# Mutating a minibinder against a Nannocystis UPF0158 protein

The target is a UPF0158 family protein from Nannocystis.

Target sequence: MRGHAPRRRRPHARLGLLRIAFECADLESRSYYDTVTGEVCVTGPFEDDPGERERIDADPQRYLEIDRLPSHEQYQWMARFATEEVGDVRLRERLLRALEGRGPFRRFKDALLSAPQERERWFAYHARALRRAIEQWFATRDLPVRAAPPWARRD

Starting binder: PELTDEEFERKRFKLLLRIGDRFAKRAGPEAQEILEAFKATGSDSVDEAEAIVLAFLPYITFYLDR

Here is the predicted structure of the unmutated complex.
Amino acid sequence: MRGHAPRRRRPHARLGLLRIAFECADLESRSYYDTVTGEVCVTGPFEDDPGERERIDADPQRYLEIDRLPSHEQYQWMARFATEEVGDVRLRERLLRALEGRGPFRRFKDALLSAPQERERWFAYHARALRRAIEQWFATRDLPVRAAPPWARRD
Amino acid sequence: PELTDEEFERKRFKLLLRIGDRFAKRAGPEAQEILEAFKATGSDSVDEAEAIVLAFLPYITFYLDR
């Protein structure tokens, strides 16, 4: 059986869908990268495409599961943001204290609830860090050239 | 190939709306209003749907207790 890549090498994978998949905000859903088409596939409680779950399960070399962002990376991103991006000394100290205690993610988020400008900067910082994590995820895989990530293919 | 470029784009659009519905429900009434206004435009733009879902994403992940 012959594998197919689109003749035009269309950038089928969208970075935005990859960001959504890597965040894995829906606990009942699982996300996969289809190395043949570059599509992001999502399975969940309601199937939109009958048989898709079985096709994905039957071909784990083609459909690579996108893992949830690890907690230790999230912690490191929060710590770096607090030290490198927050200019308000009082807020920075509060964020760093939140990270030293129990429930660091909740306490970090609570501290930002009262600082909307810094919260928006955190969202932007997190998006950049997530982009780098996606790039690293692909770099550690032994993918065929035709399955190349979208940021590696077009000029 | 079974799917044309147009069929792939429609599949992506439907997926994004489905994710958007789930995210907007969790993000609250303001997010729901934004998504419903987008649907009311009749747009089938994957770029526009993606932008909306990506705008919801930080609030979903920030609000959820992890």

All structures and effects on binding described here are computed predictions, not measurements.

## Round 1: E50Q

Binder E50 forms a salt bridge with target R14, touches G16 and hydrogen-bonds to the L17 backbone. With E50Q, predicted binding weakens sharply. The binder can no longer be placed reliably. Glutamine has nearly the same shape but no charge, so the negative charge probably matters.

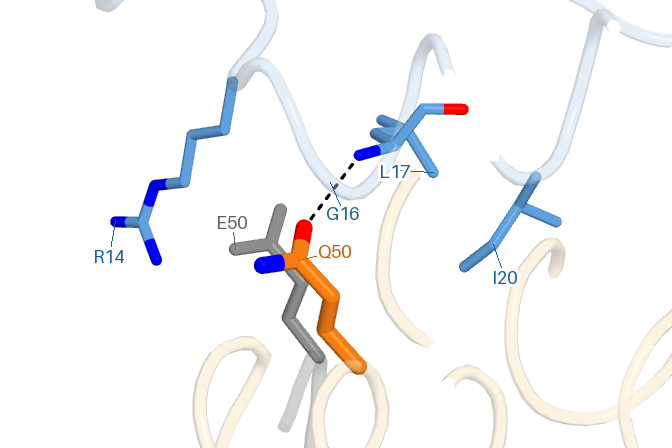
E50Q, with the old side chain gray, the new one orange, and target R14, G16, L17 and I20 blue. Here and below, any dashes link polar atoms that lie close in one sampled model; a bond that most other predictions lack is treated as absent in the text.

## Round 2: F8L and L16W

Binder F8 rests against target E39, and binder L16 against target L17. Per the model, binding falls far below the baseline, still the starting design. L8 keeps its contact and W16 spreads over target G16, L17 and I20, but binder R12 loses target H12 and R14. Tryptophan may crowd this patch, though neither mutation is tested alone.

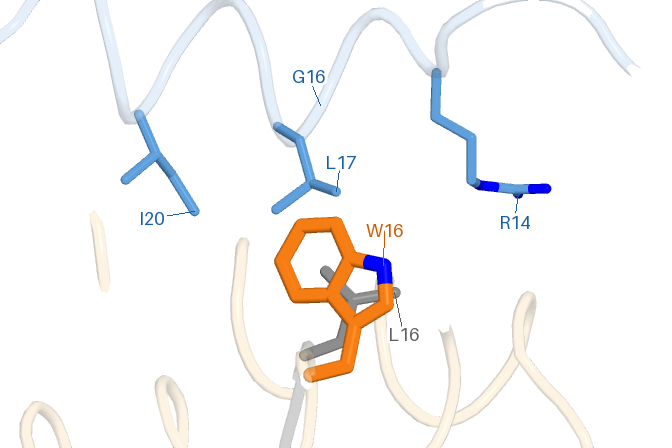
L16W beside target R14, G16, L17 and I20.

## Round 3: F62W

Binder F62 nestles among target K109, L112, R119, W122 and F123. When it comes to F62W, predicted binding gets much worse. The binder shifts, and W62 lies against target F105 and R106 instead. The larger ring probably does not fit the original pocket.

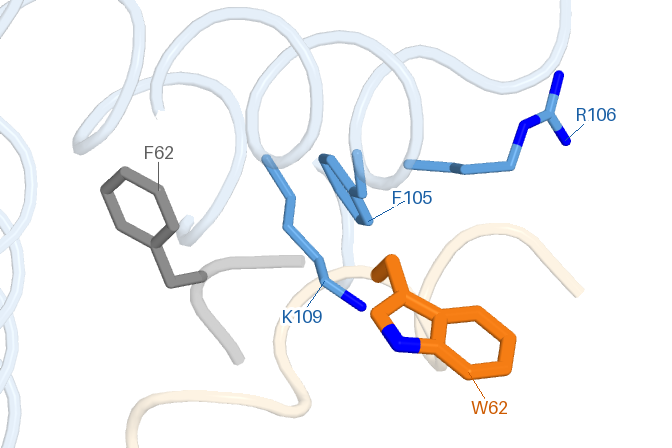
F62W near target F105, R106 and K109, with the old binder laid onto the new pose.

## Round 4: D5E and L15E

Binder D5 grazes target R8 and R10, while binder L15 sits against target V42. With D5E and L15E, modelled binding weakens. E5 brushes target P11, and E15 only skims target V40, C41 and V42. Putting a charge on this hydrophobic strand is the likelier cost, although the mutations come together.

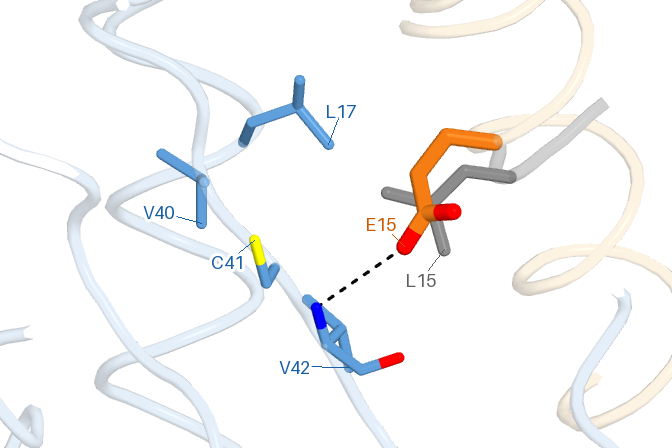
L15E beside target L17, V40, C41 and V42.

## Round 5: F62M

This mutation replaces the binder ring seated by target W122 and F123 with a flexible chain. Per the model, binding moves steeply downward from the baseline. M62 finds no lasting contact, the pose shifts, and binder T61 loses its hydrogen bond to target K109. Alongside round 3, this suggests the pocket needs phenylalanine's shape as well as its hydrophobicity.

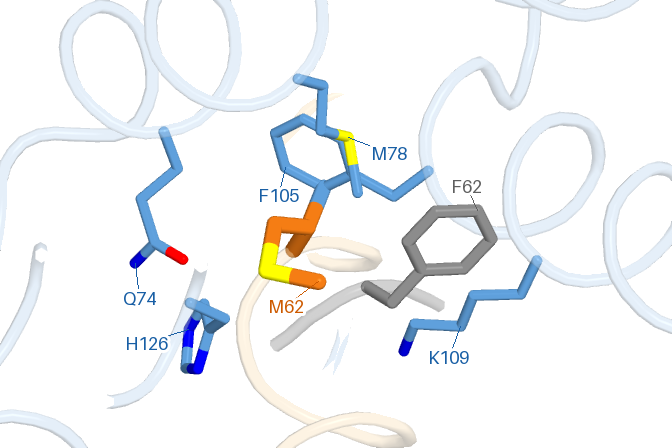
F62M near target Q74, M78, F105, K109 and H126, with the old binder laid onto the new pose.

## Round 6: F23M and E50A

Binder F23 touches target I20 and A25, and binder E50 pairs with target R14. For F23M with E50A, predicted binding gets much worse. No dependable binding position emerges. Given round 1, losing the charge could be enough, leaving the effect of F23M unknown.

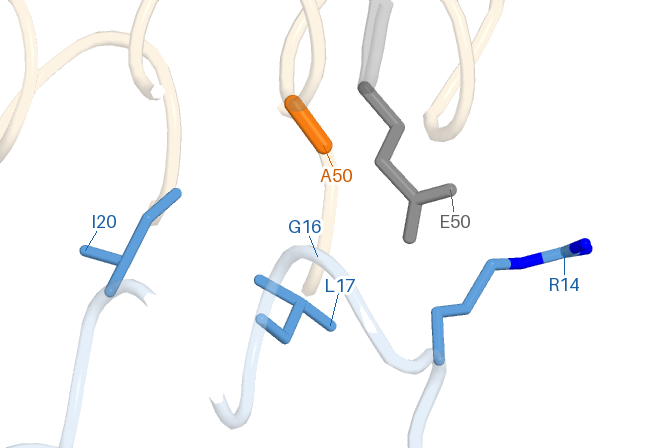
E50A beside target R14, G16, L17 and I20.

## Round 7: R18W and T61W

Binder R18 lies against target D48, and binder T61 makes a backbone hydrogen bond to target K109. With both tryptophans, computed binding weakens greatly. W18 meets target P45 and F46, and W61 meets target F105, but the pose shifts and binder F62 loses target K109 and L112. The added bulk may unseat that anchor.

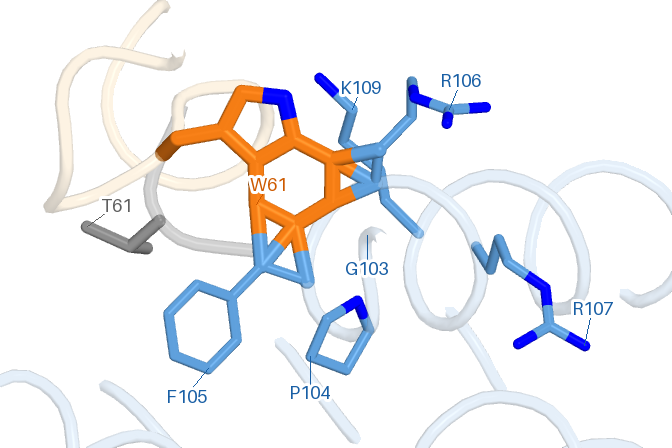
T61W near target F105, R106 and K109, with the old binder laid onto the new pose.

## Round 8: E9A and V53L

Binder E9 has no lasting target contact, while binder V53 touches target I20. Per the model, binding moves downward from the baseline. A9 stays off the target and L53 still meets I20, so the contacts do not explain the decline.

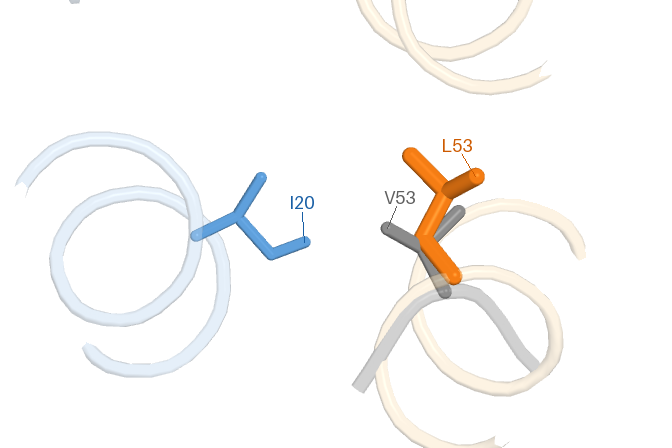
V53L beside target I20.

## Round 9: L15H

Binder L15, which covers target V42, now changes alone. When it comes to L15H, predicted binding gets far worse. The model cannot settle on a placement for the binder. As with glutamate in round 4, a polar side chain seems ill suited to this hydrophobic surface.

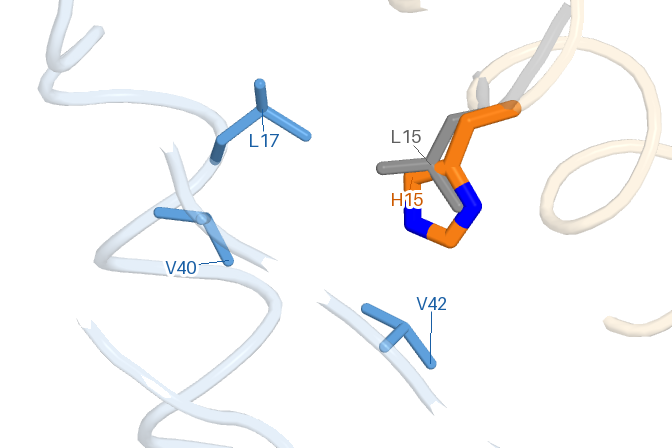
L15H near target L17, V40 and V42, with the variant laid onto the earlier design's pose.

## Round 10: D5E and D65G

Binder D5 only brushes target R8 and R10, and binder D65, in the terminal loop, has no consistent partner. With D5E and D65G, predicted binding improves, and both enter the baseline. E5 merely grazes target P11, but backbone hydrogen bonds now link binder G65 and F62 to target R106, and binder R66 to target K109. Glycine's flexibility may let the tail settle, though its effect is not isolated.

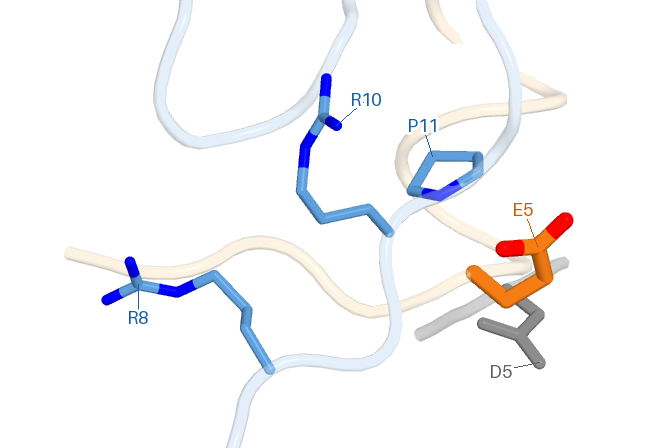
D5E beside target R8, R10 and P11.

## Round 11: R12Q and G65D

Binder R12 hydrogen-bonds to the target H12 backbone but lies against the like-charged R14, while binder G65 bonds to target R106. Per the model, binding stays about level, and the baseline is kept. Q12 touches R14 without the H12 bond, and D65 gains a salt bridge to target R68 and a backbone bond to K109. Gains and losses may cancel.

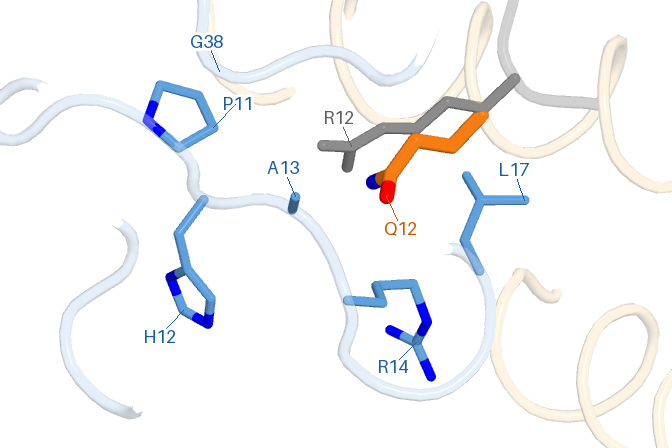
R12Q beside target H12, R14 and L17.

## Round 12: L15N and R26K

Binder L15 contacts target V42, and binder R26 hydrogen-bonds to the target A25 backbone. For L15N with R26K, predicted binding gets worse. N15 scarcely reaches target V40 and V42, K26 grazes target L27, and binder R22 loses its salt bridge to target D26. Polarity at position 15 is again the likely problem.

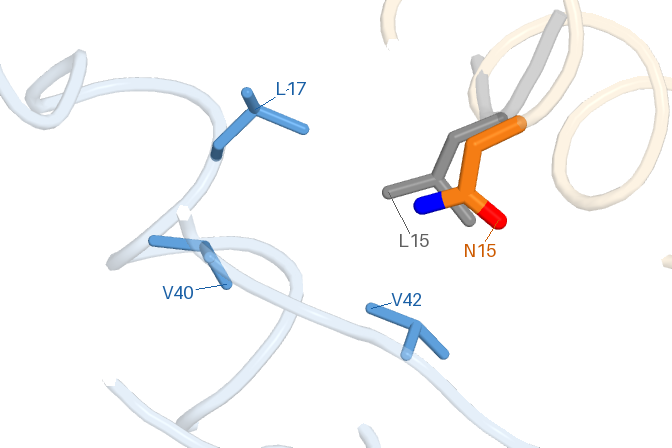
L15N beside target L17, V40 and V42.

## Round 13: R12E and R26K

Binder R12 and R26 bond to the target backbone at H12 and A25, with R12 also close to target R14. With R12E and R26K, modelled binding improves, and both join the baseline. E12 hydrogen-bonds to the target R14 backbone and touches R14 and L17, while binder K26 forms a salt bridge with target D26. Relieving repulsion near R14 plausibly helps, but either mutation may contribute.

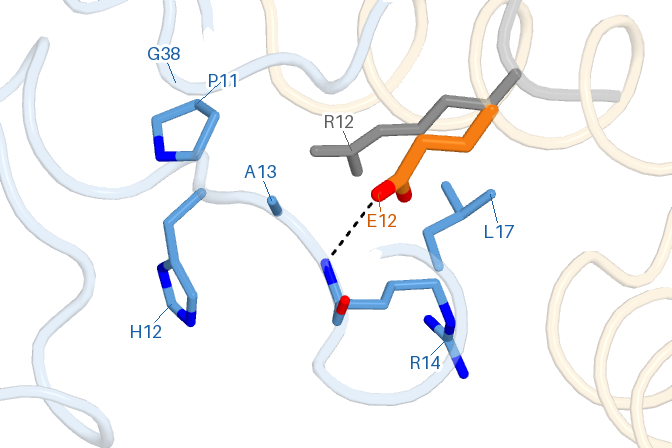
R12E beside target H12, A13, R14 and L17.

## Round 14: K11V and R18A

In this baseline, binder K11 forms a salt bridge with target E39, and binder R18 skims target V42 and F46. Per the model, binding drops steeply after these mutations. V11 hardly reaches E39, while A18 contacts F46. The lost salt bridge may be responsible, as may removing positive charge near the target's acidic D48.

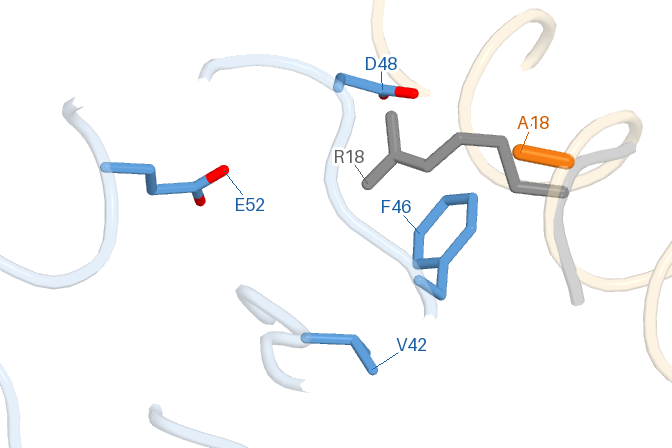
R18A beside target V42, F46, D48 and E52.

## Round 15: R22H and L54Y

Binder R22 hydrogen-bonds to target S29 and lies along P45 and F46, while binder L54 touches target G16 and I20. When it comes to this pair, predicted binding gets much worse. H22 keeps only F46, Y54 meets target R19 and I20, and binder E50 loses its bond to the target G16 backbone. Histidine may be too short, tyrosine too bulky, or both.

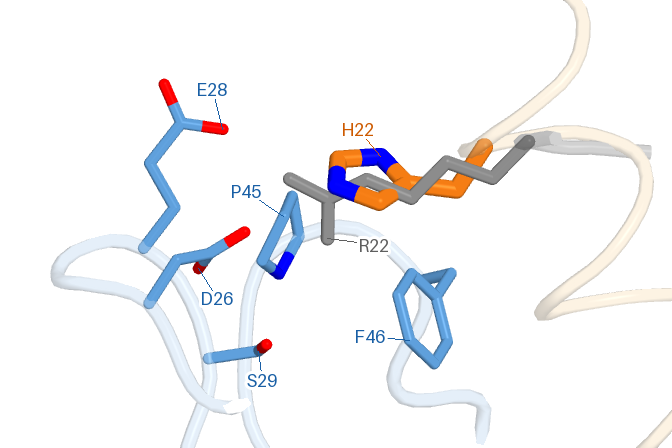
R22H beside target D26, E28, S29, P45 and F46.

## Round 16: P58R

Binder P58, in the third helix, rests against target F123. With P58R, predicted binding improves, and the mutation is kept. R58 retains F123, binder L57 regains target I20, and binder R22 gains a salt bridge to target E28, though some other contacts lapse. Proline distorts helices, so replacing it may help this one sit better.

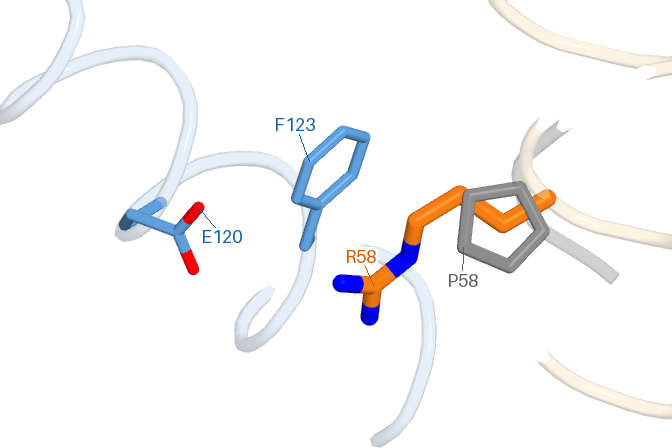
P58R beside target E120 and F123.

## What the predictions favor

The best design carries D5E, R12E, R26K, P58R and D65G. It is predicted to bind far better than the start, with a confidently modelled interface.

Final binder: PELTEEEFERKEFKLLLRIGDRFAKKAGPEAQEILEAFKATGSDSVDEAEAIVLAFLRYITFYLGR

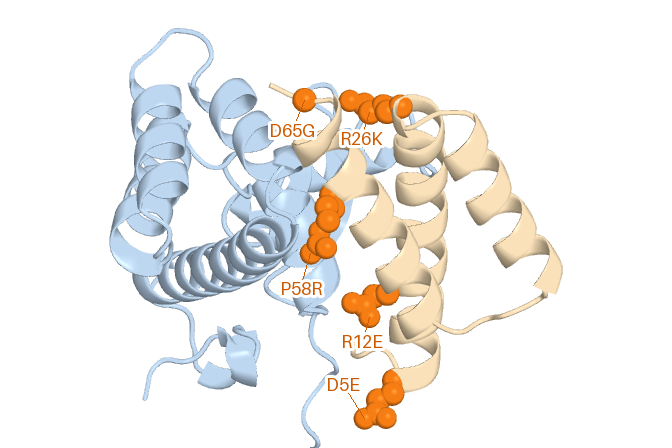
The final complex, with the target pale blue, the binder pale orange and the mutated side chains as orange spheres.

The predictions favor three binder anchors: a negatively charged E50 facing target R14, a hydrophobic L15 on target L17 and V42, and F62 in the pocket by target W122 and F123. Between them, binder I19, F23, V53, L54 and L57 form a hydrophobic surface around target I20.

Around that core, the favored binder matches the target's charges, with E12 and D47 near target R14, K11 by target E39, R18 by target D48, and R22 by target D26 and E28. Arginine is preferred to proline at binder position 58, and a flexible tail may help near target R106 and K109.

The predictions argue against neutralizing binder E50, making position 15 polar or reshaping F62. Larger aromatics at binder positions 16, 18, 54 and 61 also look unfavorable, although each appears only alongside another mutation.